Nanobody variants against a C-type lectin domain-containing protein from Percomorphaceae

Target sequence: QNFYRWKKYMMEALVCLSLLQTGVSLDLRCSGPDWYEFADFCYKPFQDKKTWHDAQTACRNLGADLVSIHNQEEEDFLSLYSKGTSKWIGLKRNPTEGGYSWSDGTPVSHTNWGYGEPNDHEGREECVEMVSSTNGTFSWWNDLNCDAHQDWICRITKGKNPILPPVPPSPVPGK

Starting nanobody binder, numbered sequentially: QVQLQESGGGLVQAGGSLRLSCAASGNDFKYYKYGWYRQAPGKEREFVAAIRWNGGTKYADSVKGRFTISRDNAKNTVYLQMNSLKPEDTAVYYCASRAGAYWGQGTQVTVSS

The structures and outcomes described here are model predictions, and none has been tested experimentally.

1. The binder's W becomes F at position 53, and A becomes N at position 99. W53 rests against target E126 and D143 to N145, while A99 contacts target G114, Y115, E117 and N142. The modeled complex suggests that the pair loosens binding relative to the starting design, which remains the running best. No reliable pose emerges; a smaller ring or crowding at 99 could be responsible.

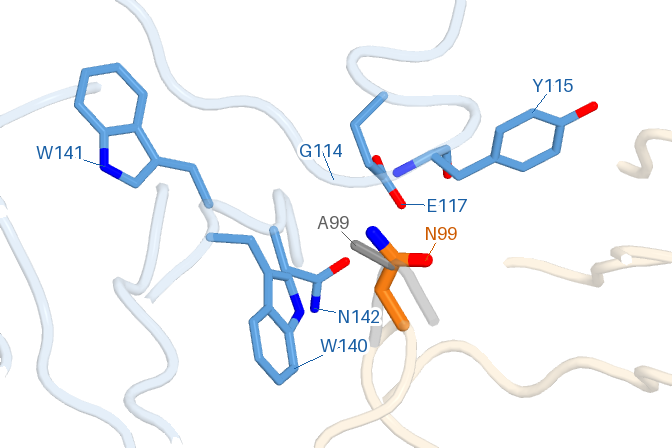
A to N at position 99 (old side chain gray, new orange), with target Y115, E117 and N142 in blue. Dashes in these pictures mark polar contacts in a single prediction; the text goes by what most predictions agree on, which may be fewer bonds.

2. Y to T at position 32 replaces a ring that touches target L144 and hydrogen-bonds to target Q150. The variant shows reduced predicted binding. Its pose is uncertain, but threonine is probably too short to reach those partners.

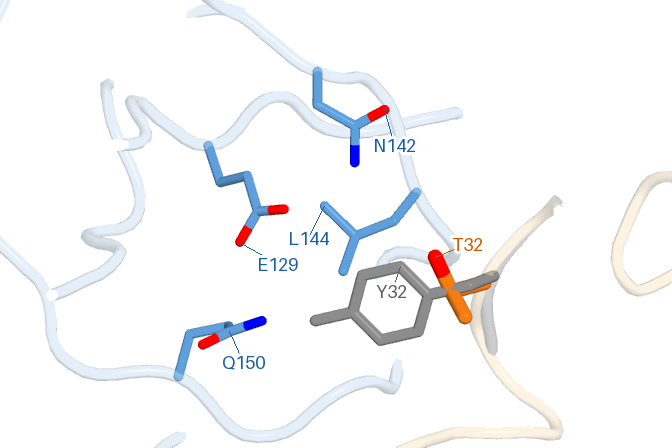
Y to T at position 32, with target L144 and Q150.

3. R to G at position 52 accompanies A to S at position 101. R52 forms a salt bridge with target E126 and hydrogen-bonds to the target backbone at N119 and D120; A101 touches target W140. The binder's predicted hold is weaker. The model cannot place this variant reliably, though losing the charge pair may contribute.

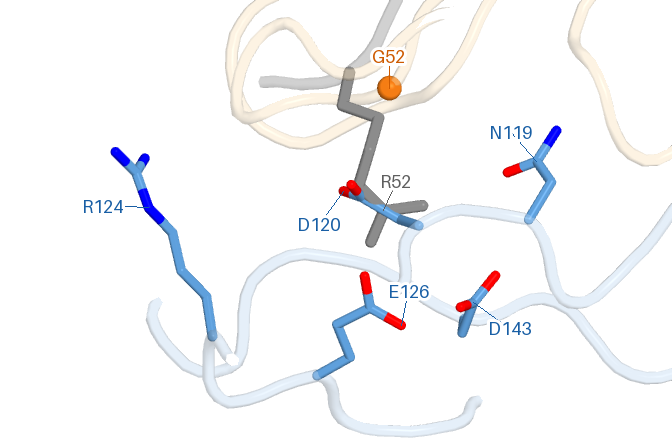
R to G at position 52, with target N119, D120 and E126.

4. Y becomes W at position 31, and R becomes F at position 98. Y31 lies against target N145, D147 and A148; R98 pairs with target E129 and hydrogen-bonds to target S86 and W140. After these mutations, a large loss in affinity is expected. The geometry is unresolved, but phenylalanine cannot replace arginine's polar bonds, and tryptophan may fit poorly.

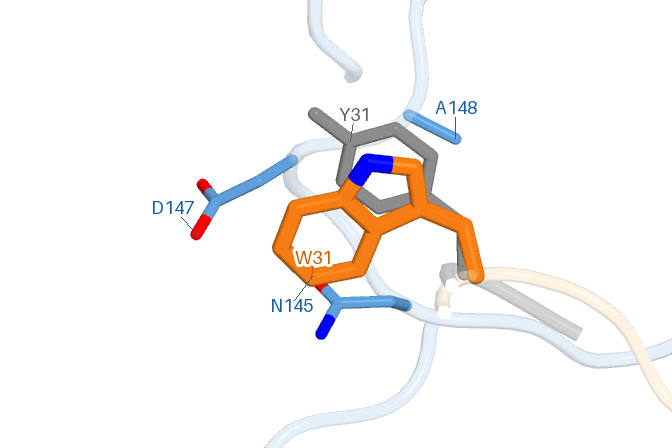
Y to W at position 31, with target N145, D147 and A148.

5. Y to E at position 31 and Y to S at position 32 remove neighboring rings that contact the target between L144 and Q150. Together they seem to diminish predicted affinity greatly, leaving no dependable pose. Lost packing and a new negative charge near target D147 are plausible causes.

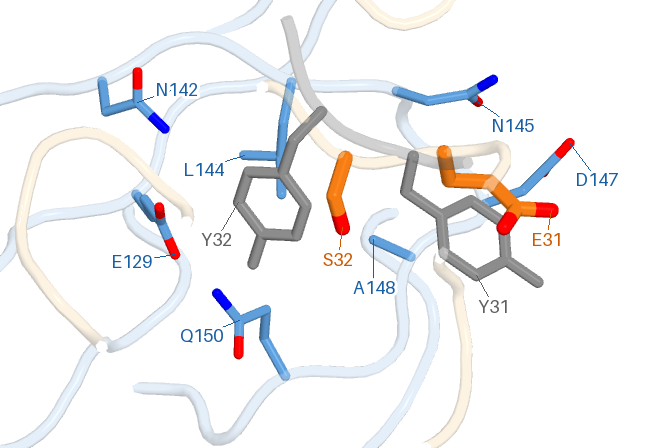
Y to E at position 31 and Y to S at position 32, with target L144, D147 and Q150.

6. K to N at position 33 comes with W to H at position 53. K33 forms salt bridges with target E117 and D143, and W53 covers target E126 and D143 to N145. Modeling suggests that the pair loosens binding. Placement is uncertain; the missing charge, the smaller ring or both may matter.

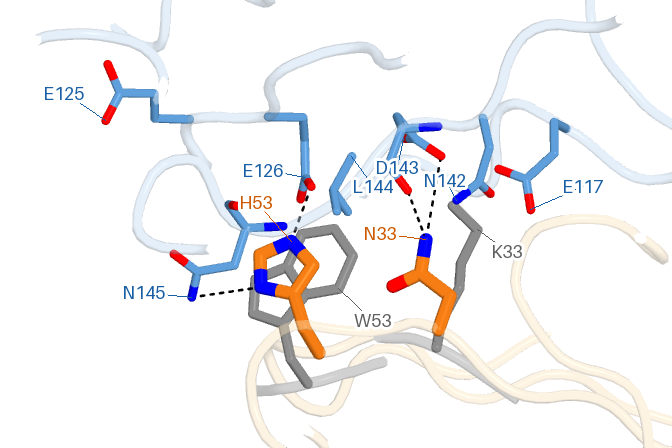
W to H at position 53 and K to N at position 33, with target E117, E126 and D143.

7. G to H at position 56 adds a side chain where the binder has no consistent target contact. The variant shows essentially unchanged predicted binding and is not kept. H56 meets target E122 while binder W103 loses contact with target Y115, changes that may offset each other.

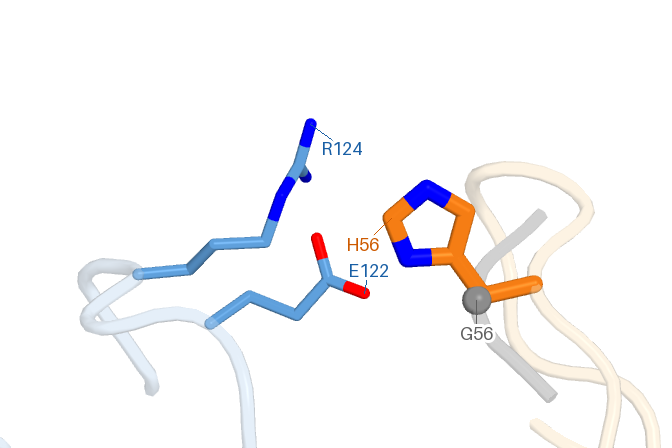
G to H at position 56, with target E122 and R124.

8. R becomes E at position 98, and G becomes D at position 100. R98 pairs with target E129, whereas G100 only grazes target Y115. The binder's computed hold is much weaker. No clear pose results, but added acids would likely be repelled by this acidic surface.

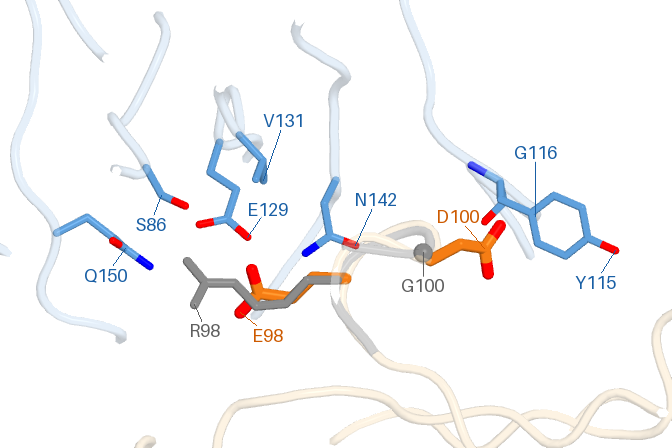
R to E at position 98 and G to D at position 100, laid onto the earlier design's pose, with target S86, Y115 and E129.

9. Y to L at position 31 joins G to L at position 56. Y31 contacts target N145, D147 and A148; G56 has no steady partner. After these mutations, the binder is predicted to lose affinity relative to the running best. Leucine may replace the flat ring poorly, although there is no trustworthy pose to show this.

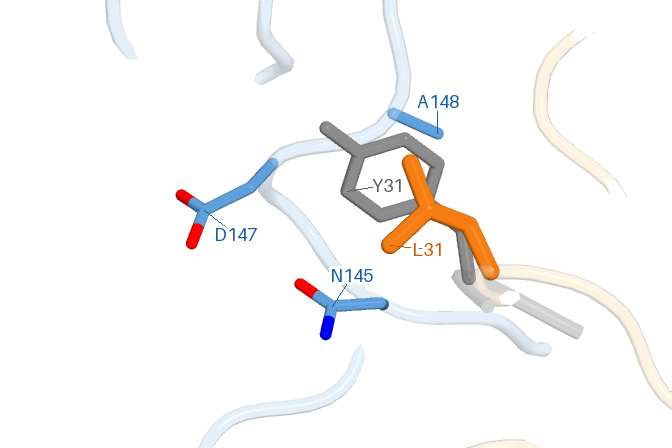
Y to L at position 31, with target N145, D147 and A148.

10. Y to I at position 31 and W to Y at position 53 alter two rings that both touch target N145. The pair seems to diminish predicted affinity. The model settles on no firm arrangement, and reduced packing at either site is possible.

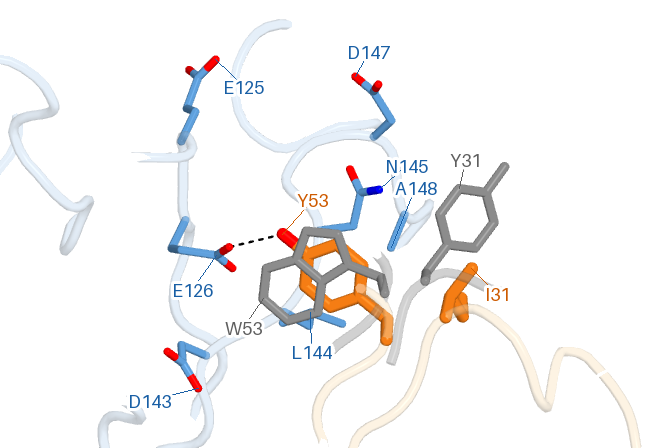
W to Y at position 53 and Y to I at position 31, with target E126, N145 and D147.

11. A to F at position 101 enlarges a CDR3 residue that touches only target W140. The modeled complex suggests that this tightens binding greatly, and the variant becomes the running best. F101 spreads across target V131, S132, S133, F138, S139 and W140. Binder R98 also gains contact with target V131, while binder W103 leaves target Y115. The ring probably buries a partly hydrophobic patch that alanine leaves exposed.

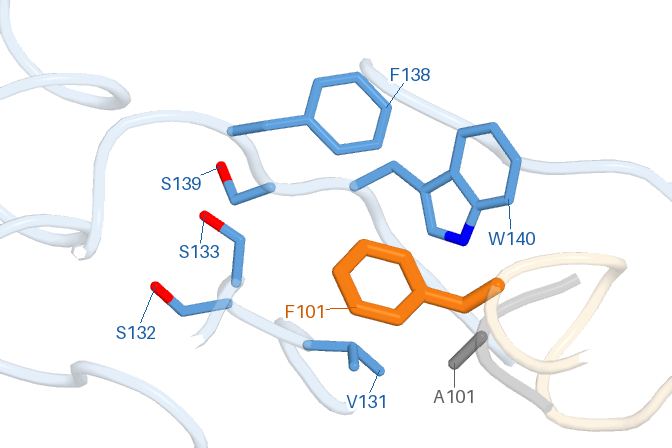
A to F at position 101, with target V131, F138 and W140.

12. Y becomes G at position 31, and Y becomes F at position 32. Y31 lies on target N145, D147 and A148; Y32 now hydrogen-bonds to target E129 as well as Q150. The variant shows sharply reduced predicted binding and cannot be placed with confidence. Removing one ring and the other's hydroxyl may cost both packing and hydrogen bonds.

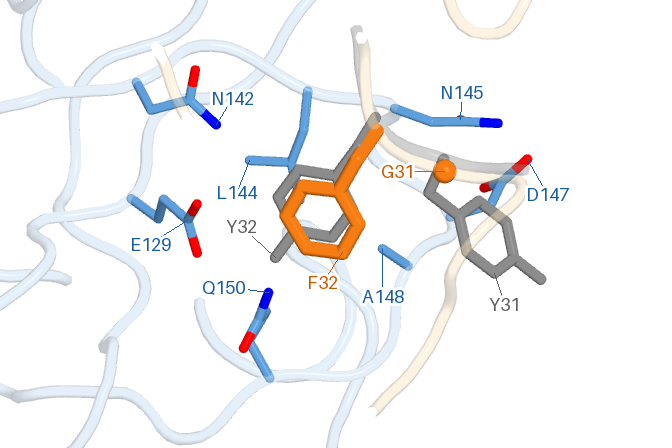
Y to F at position 32 and Y to G at position 31, with target E129, N145 and Q150.

13. R to A at position 52 truncates a CDR2 side chain that now bridges target E126 and D143. The binder's predicted hold is much weaker. Although the pose is uncertain, this single mutation points to a need for those salt bridges, consistent with variant 3.

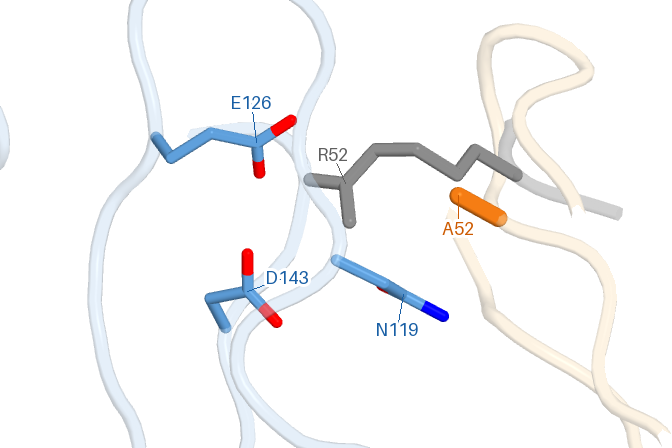
R to A at position 52, with target E126 and D143.

14. Y to R at position 32 is combined with G to H at position 56. Y32 contacts target E129, L144 and Q150, and G56 has no regular partner. After these mutations, a gain in affinity is expected, and both enter the running best. R32 forms a salt bridge with target E129, while H56 makes no steady contact. Binder R52 gains a hydrogen bond to target H121, and binder N54 loses contact with target R124. Since H56 alone is neutral in variant 7, the new charge pair is the likelier cause, though that comparison uses an earlier design.

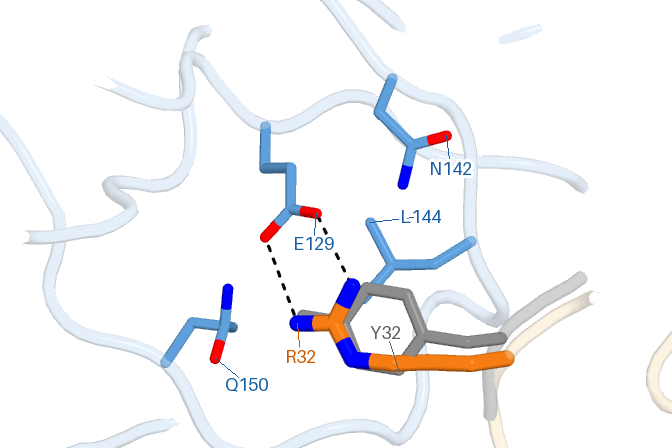
Y to R at position 32, with target E129, L144 and Q150.

15. R becomes W at position 32, and F becomes W at position 101. R32 pairs with target E129, and F101 covers the patch around target F138. The modeled complex suggests that the pair loosens binding greatly. W32 hydrogen-bonds to target E129 and touches target L144 and A148, while W101 keeps the same partners as phenylalanine. Binder R98 and Y102 lose contact with target V131, and binder R52 loses its bond to target H121. The missing salt bridge or displacement by the larger rings could explain the loss.

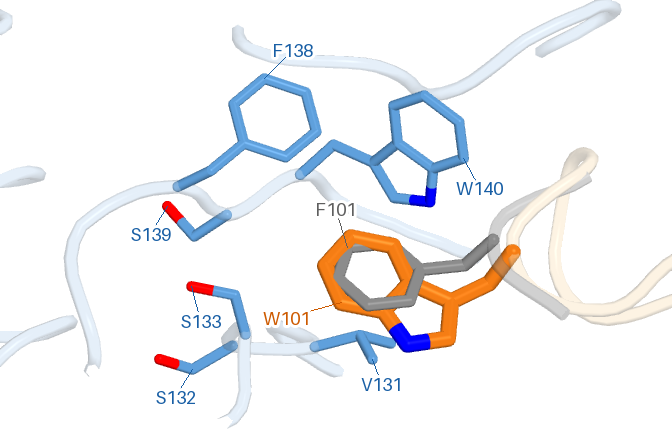
F to W at position 101, with target V131, F138 and W140.

16. D to N at position 28 accompanies K to R at position 58. The old residues only brush target Q150 and N119, respectively. The variant shows improved predicted binding and becomes the running best. N28 rests on target A148 and hydrogen-bonds to target Q150 and the H149 backbone, while R58 remains peripheral. Binder H56 gains a hydrogen bond to target E122 as binder R52 leaves target H121. The contacts suggest that a neutral amide suits this loop, but neither mutation is tested alone.

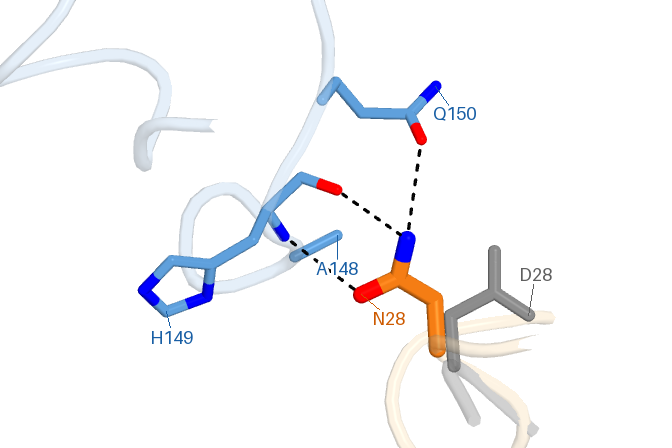
D to N at position 28, with target A148, H149 and Q150.

17. Y to I at position 31 and F to K at position 101 replace rings lying against the target around D147 and F138, respectively. The binder's computed hold is far weaker, with no well-defined pose. Lost aromatic packing and the cost of burying lysine's charge may both contribute.

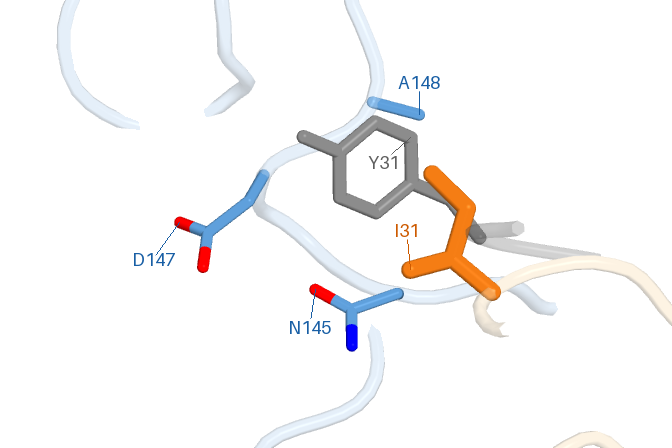
Y to I at position 31, with target N145, D147 and A148.

18. N becomes E at position 28, and R becomes N at position 32. N28 engages target A148 to Q150; R32 pairs with target E129 and touches target L144. After these mutations, a large loss in affinity is predicted. E28 retains only the bond to the target H149 backbone, and N32 scarcely reaches target N142 and L144. Binder R98 takes up a salt bridge with target E129, apparently without making up for the lost contacts.

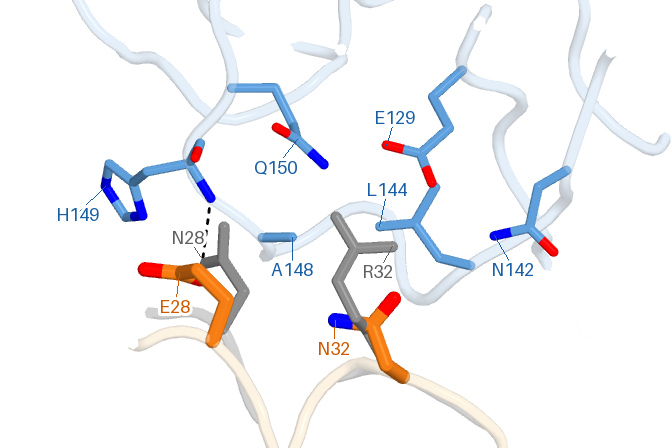
N to E at position 28 and R to N at position 32, with target E129, H149 and Q150.

Variant 16 is the overall best, with a confidently modeled interface and much stronger predicted binding than the start. It carries D to N at position 28, Y to R at 32, G to H at 56, K to R at 58 and A to F at 101.

Final sequence: QVQLQESGGGLVQAGGSLRLSCAASGNNFKYRKYGWYRQAPGKEREFVAAIRWNGHTRYADSVKGRFTISRDNAKNTVYLQMNSLKPEDTAVYYCASRAGFYWGQGTQVTVSS

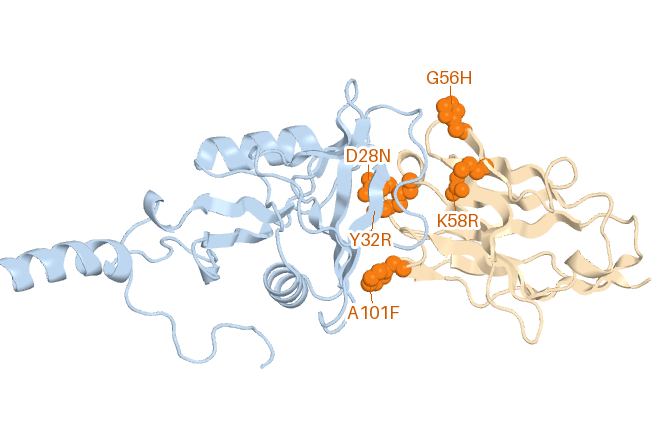
The final complex, with the target pale blue, the binder pale orange and side chains that differ from the start as orange spheres.

The predictions favor a binder that meets this target's acids with positive charges and covers neighboring surfaces with aromatic rings. Single mutations give the clearest support to R52, facing target E126 and D143, and F101, on the patch around target V131, F138 and W140. Paired mutations and contacts also support R32 against target E129, K33 against target E117 and D143, and R98 near target S86. They likewise favor Y31 and W53 around target N145, an amide at 28 beside target Q150, and a small residue at 99. Evidence for H56 and R58 is weak.

The predictions disfavor removing the positive charges or placing short polar residues at 32. With less certainty, because the mutations come in pairs, they also disfavor acids at 28, 31, 98 or 100, replacing Y31 or W53, and tryptophan or lysine at 101.